# Fitting an antibody to a Dictyobacter protein

How do you grip a surface that puts charged side chains right beside prolines and aromatic rings? Charges need partners when they leave water, while rings need nonpolar cover. That is our problem on a muconolactone isomerase domain-containing protein from Dictyobacter.

Here is the target: MKWMIDITFKEGSQAELGQLVQQERQHVAEGKAQGLIDGLYISAPDVARPQVWIIVNGDTEEQVRQYLSTFPMFPYMTPTIIKLV

And here is our starting antibody Fv: VH: DVQLQESGPSLVKPSQTLSLTCSVTGDSVTSNDWSWIRKFPGNRLEYMGYVDSSGSAGYNPSLKSRISITRDTSKNQYYLDLNSVTTEDTATYYCANLLFGYWGQGTLVTVSA VL: DIVLTQSPATLSVTPGNSVSLSCRASQSIYIHLHWYQQKSHESPRLLIKAASIRSSGIPSRFSGSGSGTDFTLSINSVETEDFGMYFCQQLVDELATFGGGTKLEIK

Predicted complex (target, then binder):
Amino acid sequence: MKWMIDITFKEGSQAELGQLVQQERQHVAEGKAQGLIDGLYISAPDVARPQVWIIVNGDTEEQVRQYLSTFPMFPYMTPTIIKLV
Amino acid sequence: DVQLQESGPSLVKPSQTLSLTCSVTGDSVTSNDWSWIRKFPGNRLEYMGYVDSSGSAGYNPSLKSRISITRDTSKNQYYLDLNSVTTEDTATYYCANLLFGYWGQGTLVTVSA
Amino acid sequence: DIVLTQSPATLSVTPGNSVSLSCRASQSIYIHLHWYQQKSHESPRLLIKAASIRSSGIPSRFSGSGSGTDFTLSINSVETEDFGMYFCQQLVDELATFGGGTKLEIK
Repeated sequence: MKWMIDITFKEGSQAELGQLVQQERQHVAEGKAQGLIDGLYISAPDVARPQVWIIVNGDTEEQVRQYLSTFPMFPYMTPTIIKLV
Repeated sequence: DVQLQESGPSLVKPSQTLSLTCSVTGDSVTSNDWSWIRKFPGNRLEYMGYVDSSGSAGYNPSLKSRISITRDTSKNQYYLDLNSVTTEDTATYYCANLLFGYWGQGTLVTVSA
Repeated sequence: DIVLTQSPATLSVTPGNSVSLSCRASQSIYIHLHWYQQKSHESPRLLIKAASIRSSGIPSRFSGSGSGTDFTLSINSVETEDFGMYFCQQLVDELATFGGGTKLEIK
């Protein structure tokens, strides 16, 4: 079952996100290799508010939320989880 | 530069409601999650709860029946109300943003007859 | 409902020596473990975030490691200003919890 995760980041987190970028990239690469992440899309660098869209595989919203909580940047995320067909 | 400042009574009688205010400067109370933490005599810290950017609150289950955390966006403040206090509620109370490590100076509240 | 257990409760050290403080979580918290220092009459000071990242302005003698359930704060060559309380704190989801603390004192 697939889920769209619509992510924005909390105001003022740019420095913290920068410190976590390499760990986040490694976590995403691992998730793609394991078939947990189907796709990841990032807003263009010139937009006013950065946003990320992730498509993940999971059986329940709770399982998907738990997986999201393992992401290095998770404390700075404001996620919206949407079930797909 | 973000600053937090607690204010309220330093002495509260048992069975009354403890009410504290946190004034936030340098950031909007609607921009982040804002928390209350207390430190008991003996240096134990207890997380009490938060109010999020939408105005929704979450509470430590041990306090859930007696705690309320609210905010006033026009004053850029958020509040703690703790009902039915006892002497075991004597502590230093901090307002904080745990995500960025911002803490107020703390205010000692003594619950005594 | 995540319990953090810190050990030892008290750690006596001669300045110049190195120490390690332990924090164990009752369930996996991945890397979402933070370390605070609190001296008498001061507010808590964030030392380490996300298990291993020093907060701005924190001396390099402080370092953190671990993930999952077992975490360590290391202080190389303890200085006299380092004595005080040390707390670990988790924030995986909405509600944080704190460990019971380790008191670092002069031997």

Numbering runs sequentially along each chain. Residues marked VH or VL are the antibody's, and the other numbered residues are the target's. Every structure, and every verdict on whether binding rises, falls or holds, comes from computation rather than measurement.

## Step 1: VH Ile99, VL Ile92

We try isoleucine in place of both VH Leu99, which rests on Pro75 and Tyr76, and VL Val92, which grazes Ser69 and Phe74. The pair likely disfavors complex formation, strongly. No reliable pose emerges. Shape may matter, since isoleucine branches closer to the backbone than leucine, but either substitution could be responsible.

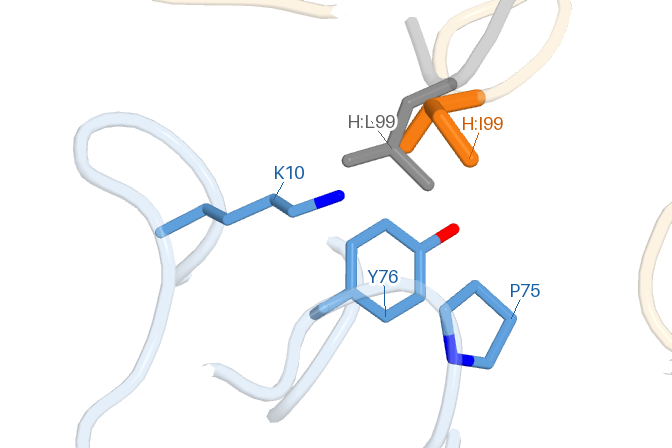
VH Leu99 to isoleucine near Pro75 and Tyr76, with the old side chain gray, the new orange and the target blue. Throughout, dashed lines are the polar contacts of just the one model drawn; a bond that most other predictions lack is treated as absent in the text.

## Step 2: VH Ser32, VL Phe50, VL Val53

Serine goes in place of VH Asn32, which brushes Lys10 and Glu11. Phenylalanine replaces VL Ala50, just touching Leu20, and valine replaces VL Ile53, which lies against Gln19 and Leu20. Predicted affinity is far lower than the running best's. The model cannot settle the complex; perhaps the ring lacks room.

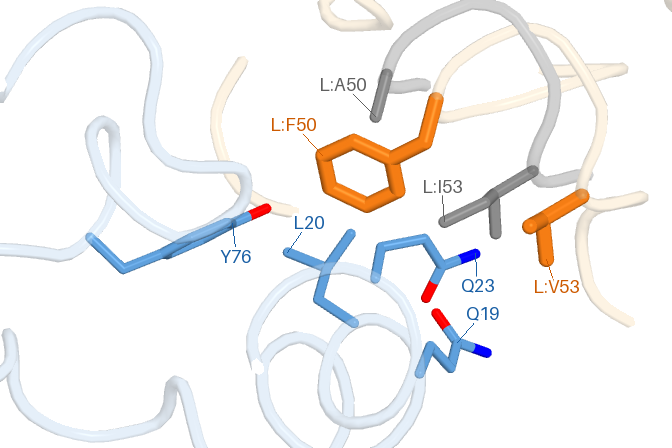
VL Phe50 and VL Val53 near Gln19 and Leu20.

## Step 3: VH Leu33, VH Lys99

Now take leucine in place of VH Asp33, the salt-bridge partner of Lys10, and lysine in place of VH Leu99, over Pro75 and Tyr76. This binder is expected to underperform the running best badly. Its placement is uncertain, but both chemistries look mismatched: one removes a countercharge, and the other brings charge to nonpolar rings.

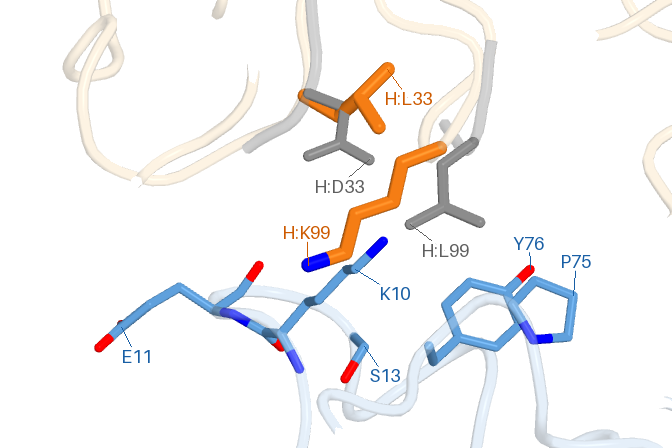
VH Leu33 and VH Lys99, overlaid on the earlier pose near Lys10, Pro75 and Tyr76.

## Step 4: VH Asp53

We put aspartate in place of VH Ser53, which has no steady target contact. This likely favors complex formation, and becomes the running best. The aspartate makes no steady contact either, and VL Tyr30 loses its hydrogen bond to His27. Longer-range attraction to Lys10 is conceivable, but the contacts don't explain the gain.

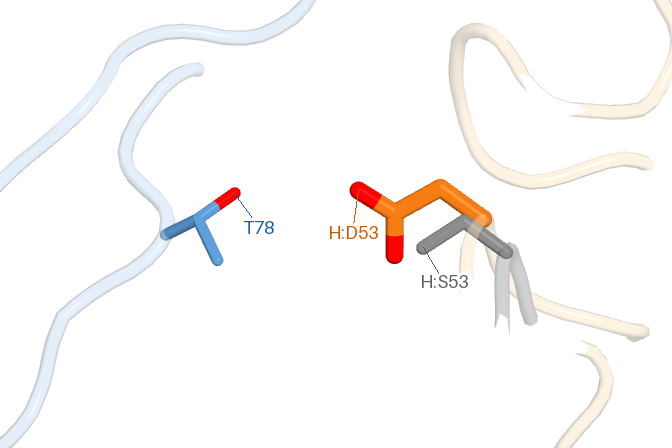
VH Ser53 to aspartate, with Thr78.

## Step 5: VH Glu31, VL Phe30, VL Phe49

Glutamate goes in place of VH Ser31, which sits against Glu11. Phenylalanine replaces both VL Tyr30, on Thr70, and VL Lys49, which forms a salt bridge with Glu16 and a hydrogen bond to Gln19. Modelled affinity falls far below the running best's, with no dependable pose. Phenylalanine can make neither of the lysine's bonds, and the glutamate may repel Glu11.

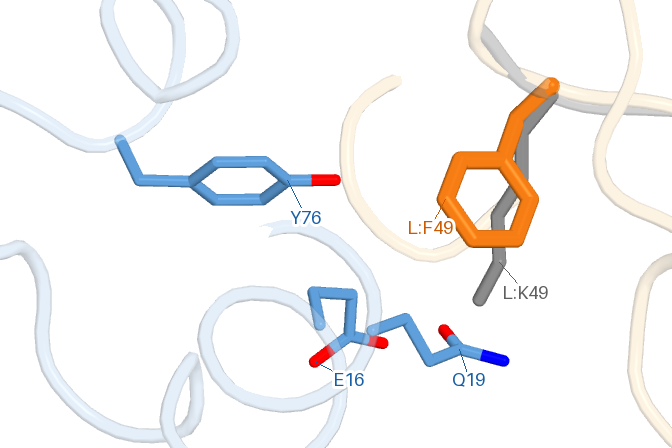
VL Phe49, overlaid on the earlier pose near Glu16 and Gln19.

## Step 6: VH Arg32, VL Tyr32

Consider arginine in place of VH Asn32, beside Lys10 and Glu11, and tyrosine in place of VL His32. That histidine hydrogen-bonds to the backbone of Ser69 and Phe71 while touching Pro72 and Pro75. The binder is predicted to trail the running best by far. Its pose is unresolved; the longer tyrosine may be unable to reproduce those backbone bonds.

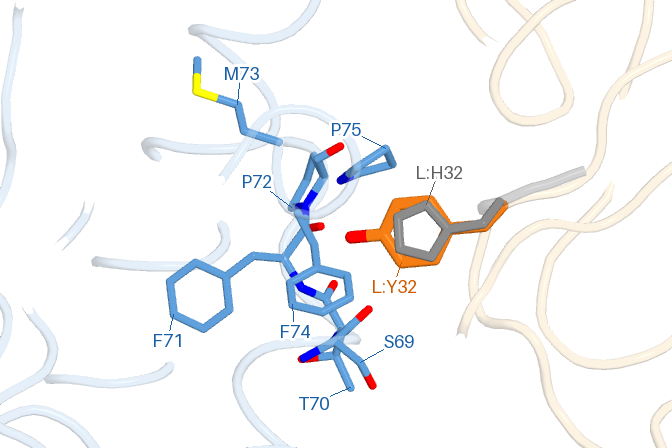
VL Tyr32, overlaid on the earlier pose near Ser69, Phe71, Pro72 and Pro75.

## Step 7: VL Asp32, VL Leu53

What about aspartate in place of that backbone-bonding VL His32, with leucine in place of VL Ile53, over Gln19 and Leu20? Together they likely disfavor complex formation heavily, and no trustworthy pose appears. Aspartate normally cannot donate hydrogen bonds and has no ring to offer the prolines, though the leucine may contribute too.

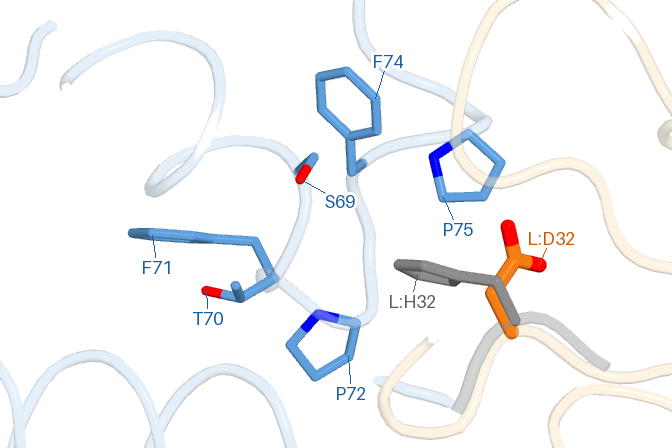
VL Asp32, overlaid on the earlier pose near Ser69, Phe71, Pro72 and Pro75.

## Step 8: VH Trp32, VL Phe31

We try tryptophan in place of VH Asn32, at the edge of Lys10 and Glu11, and phenylalanine in place of VL Ile31, which contacts Pro72. Computed affinity is much lower than the running best's. With no credible pose to inspect, crowding by either ring is only a guess.

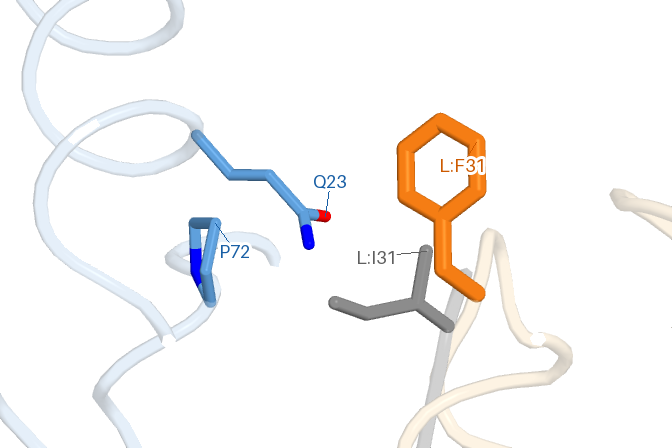
VL Phe31, overlaid on the earlier pose near Gln23 and Pro72.

## Step 9: VL His30

Here is histidine in place of VL Tyr30, which leans on Thr70. The binder is expected to roughly match the running best, so we keep tyrosine. Histidine also leans on Thr70, suggesting that either polar ring can serve.

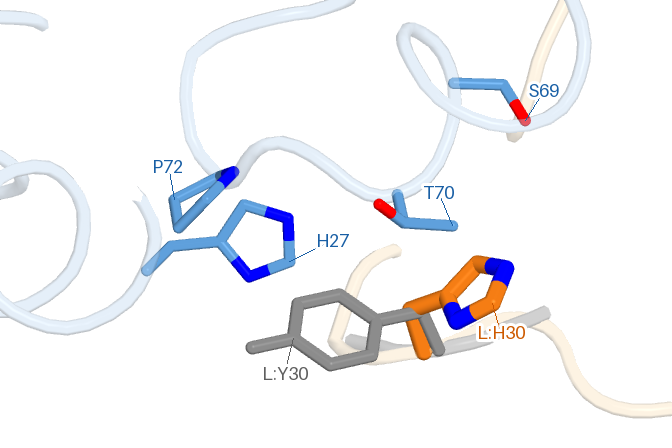
VL Tyr30 to histidine near Thr70 and Pro72.

## Step 10: VH Arg31, VL Glu30, VL Leu92

Arginine goes in place of VH Ser31, against Glu11. Glutamate replaces VL Tyr30, on Thr70, and leucine replaces VL Val92, lightly touching Ser69 and Phe74. The combination likely disfavors complex formation sharply, leaving no convincing pose. Losing the ring over Thr70 might hurt, but we cannot apportion blame.

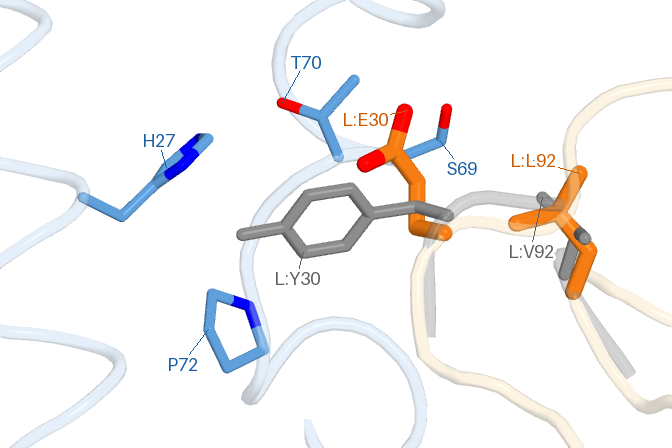
VL Glu30 and VL Leu92, with Ser69, Thr70 and Pro72.

## Step 11: VH Glu31, VH Gln32, VH Leu100

We put glutamate in place of VH Ser31 and glutamine in place of VH Asn32, both neighbors of Glu11. Leucine replaces VH Phe100, which covers Gly12, Ser13, Glu16 and Tyr76. Predicted affinity drops far beneath the running best's, and the pose is indeterminate. Leucine may cover too little of that surface, and charge repulsion could add to the cost.

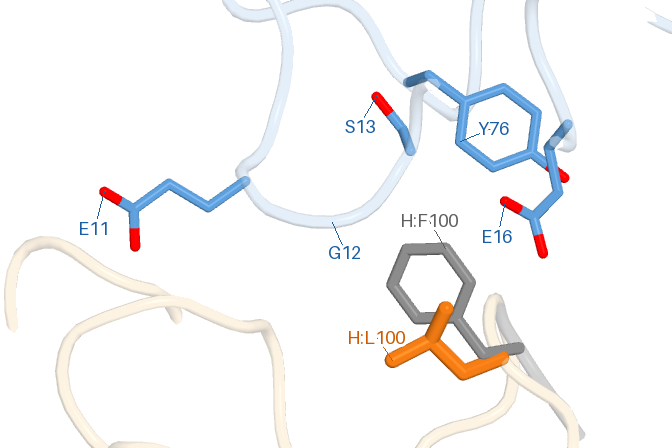
VH Leu100, overlaid on the earlier pose near Gly12, Ser13, Glu16 and Tyr76.

## Step 12: VL Ala55, VL Lys94

Take alanine in place of VL Ser55 and lysine in place of VL Glu94, neither in steady contact with the target. This binder is predicted to outperform the running best, so both substitutions carry forward. Neither new residue makes steady contact. Altered charge or loop conformation might help, but the contacts offer no explanation.

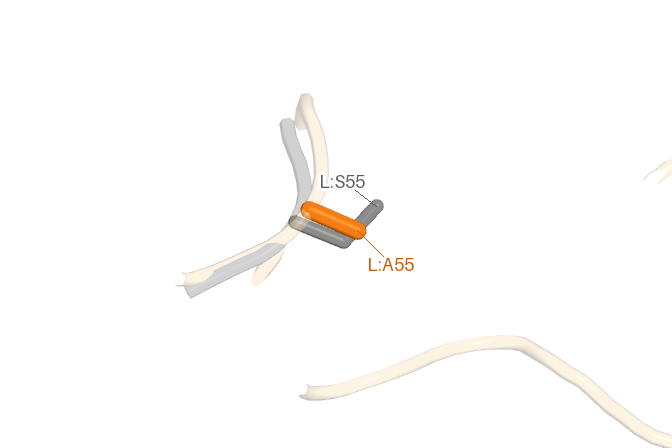
VL Ser55 to alanine, with no target residue close enough to draw.

## Step 13: VL Gly50, VL Val53, VL Gly91

Glycine goes in place of VL Ala50 and VL Leu91, which skim Leu20 and Pro75 respectively. Valine replaces VL Ile53, on Gln19 and Leu20. The trio likely disfavors complex formation strongly. VL Gly50 and VL Val53 both lose Leu20, though the valine keeps Gln19. VL Gly91 still skims Pro75, while VL Asp93 leaves Phe74. Thinner packing and floppier loops plausibly account for the loss.

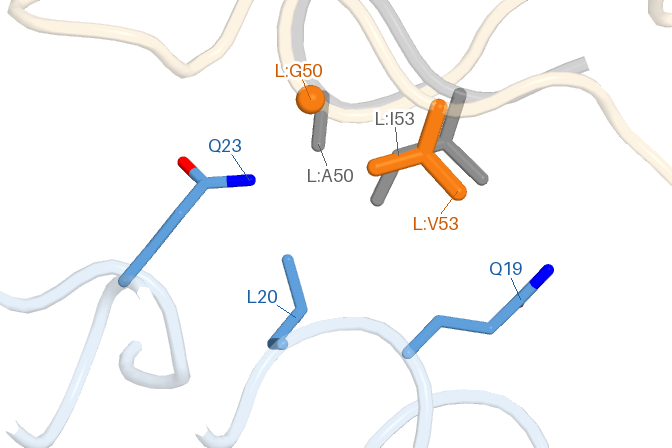
VL Gly50 and VL Val53 near Gln19 and Leu20.

## Step 14: VH Ser33

We try serine in place of VH Asp33, which pairs with Lys10. Modelled affinity is far lower than the running best's, and no reliable pose remains. This substitution stands alone, so the loss belongs to this position. Serine is polar but uncharged, suggesting that the salt bridge is an anchor.

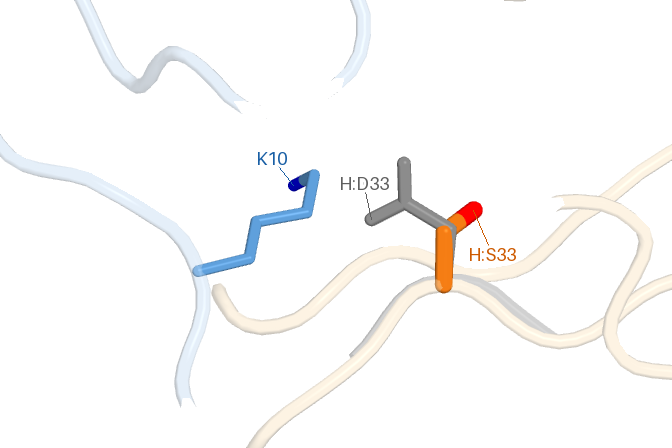
VH Ser33, overlaid on the earlier pose near Lys10.

## Step 15: VH Tyr53, VH Tyr99

Tyrosine goes in place of both VH Asp53, now grazing Lys10 and Thr78, and VH Leu99. That leucine now contacts Lys10, Pro75 and Tyr76, with a backbone hydrogen bond to Tyr76. The binder is expected to fall well short of the running best. Its placement is uncertain; a ring may overfill the leucine's space, and we also surrender the helpful aspartate.

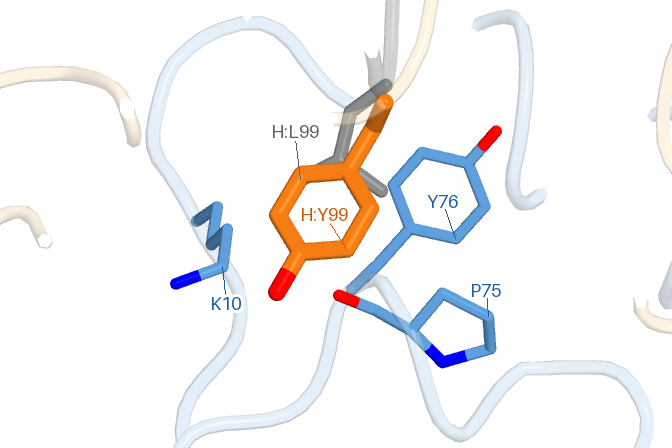
VH Tyr99, overlaid on the earlier pose near Lys10, Pro75 and Tyr76.

## Step 16: VH Gly54, VL Ile91, VL Leu92

We put glycine in place of VH Ser54, which lacks steady target contact. Isoleucine replaces VL Leu91, skimming Pro75, and leucine replaces VL Val92, grazing Ser69 and Phe74. Together they likely favor complex formation, and all carry forward.

VL Ile91 now nestles against Pro75, and VL Leu92 against Ser69 and Phe74; the glycine makes no steady contact. Fuller packing plausibly outweighs VL Asp93 leaving Phe74 and VH Asp27 approaching the like-charged Glu11. No substitution earns sole credit, though this suggests that VL Leu92 was not the main trouble in step 10.

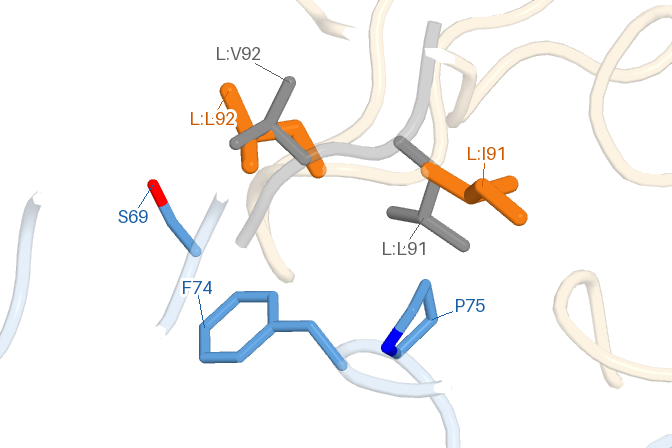
VL Ile91 and VL Leu92 near Ser69, Phe74 and Pro75.

## What this target wants

Our best design combines steps 4, 12 and 16. Its predicted binding is far better than the start's, with a confidently modelled interface.

Here is its sequence: VH: DVQLQESGPSLVKPSQTLSLTCSVTGDSVTSNDWSWIRKFPGNRLEYMGYVDDGGSAGYNPSLKSRISITRDTSKNQYYLDLNSVTTEDTATYYCANLLFGYWGQGTLVTVSA VL: DIVLTQSPATLSVTPGNSVSLSCRASQSIYIHLHWYQQKSHESPRLLIKAASIRASGIPSRFSGSGSGTDFTLSINSVETEDFGMYFCQQILDKLATFGGGTKLEIK

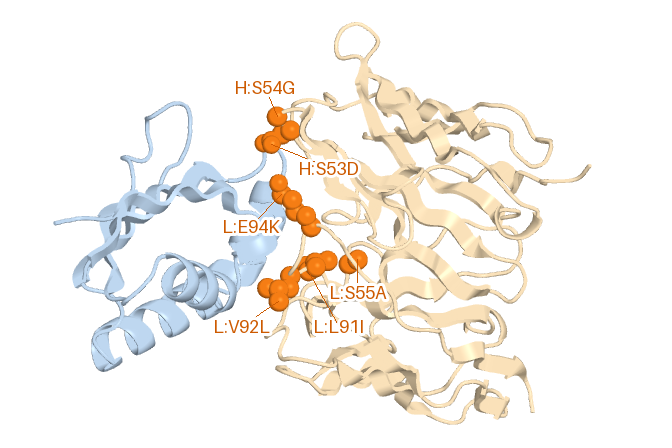
The final complex, with the target pale blue, the binder pale orange and substituted side chains as orange spheres.

The predictions favor pairing the target's charges: aspartate at VH 33 for Lys10 and, less directly tested, lysine at VL 49 for Glu16. They favor covering the Pro72 to Tyr76 stretch with VH Leu99, VH Phe100, VL Ile31, VL Ile91 and VL Leu92. VL His32 supplies a compact ring that bonds to the target's backbone, VL Ile53 reaches Leu20, and VL 30 accepts tyrosine or histidine. Beyond the main contacts, they favor VH Asp53 and the VL Ala55 and VL Lys94 pair, for unclear reasons.

Above all, the predictions argue against removing the countercharge to Lys10. They also discourage adding bulky rings or charges at snug contacts and trimming nonpolar side chains, although those warnings rest on substitutions made in combination.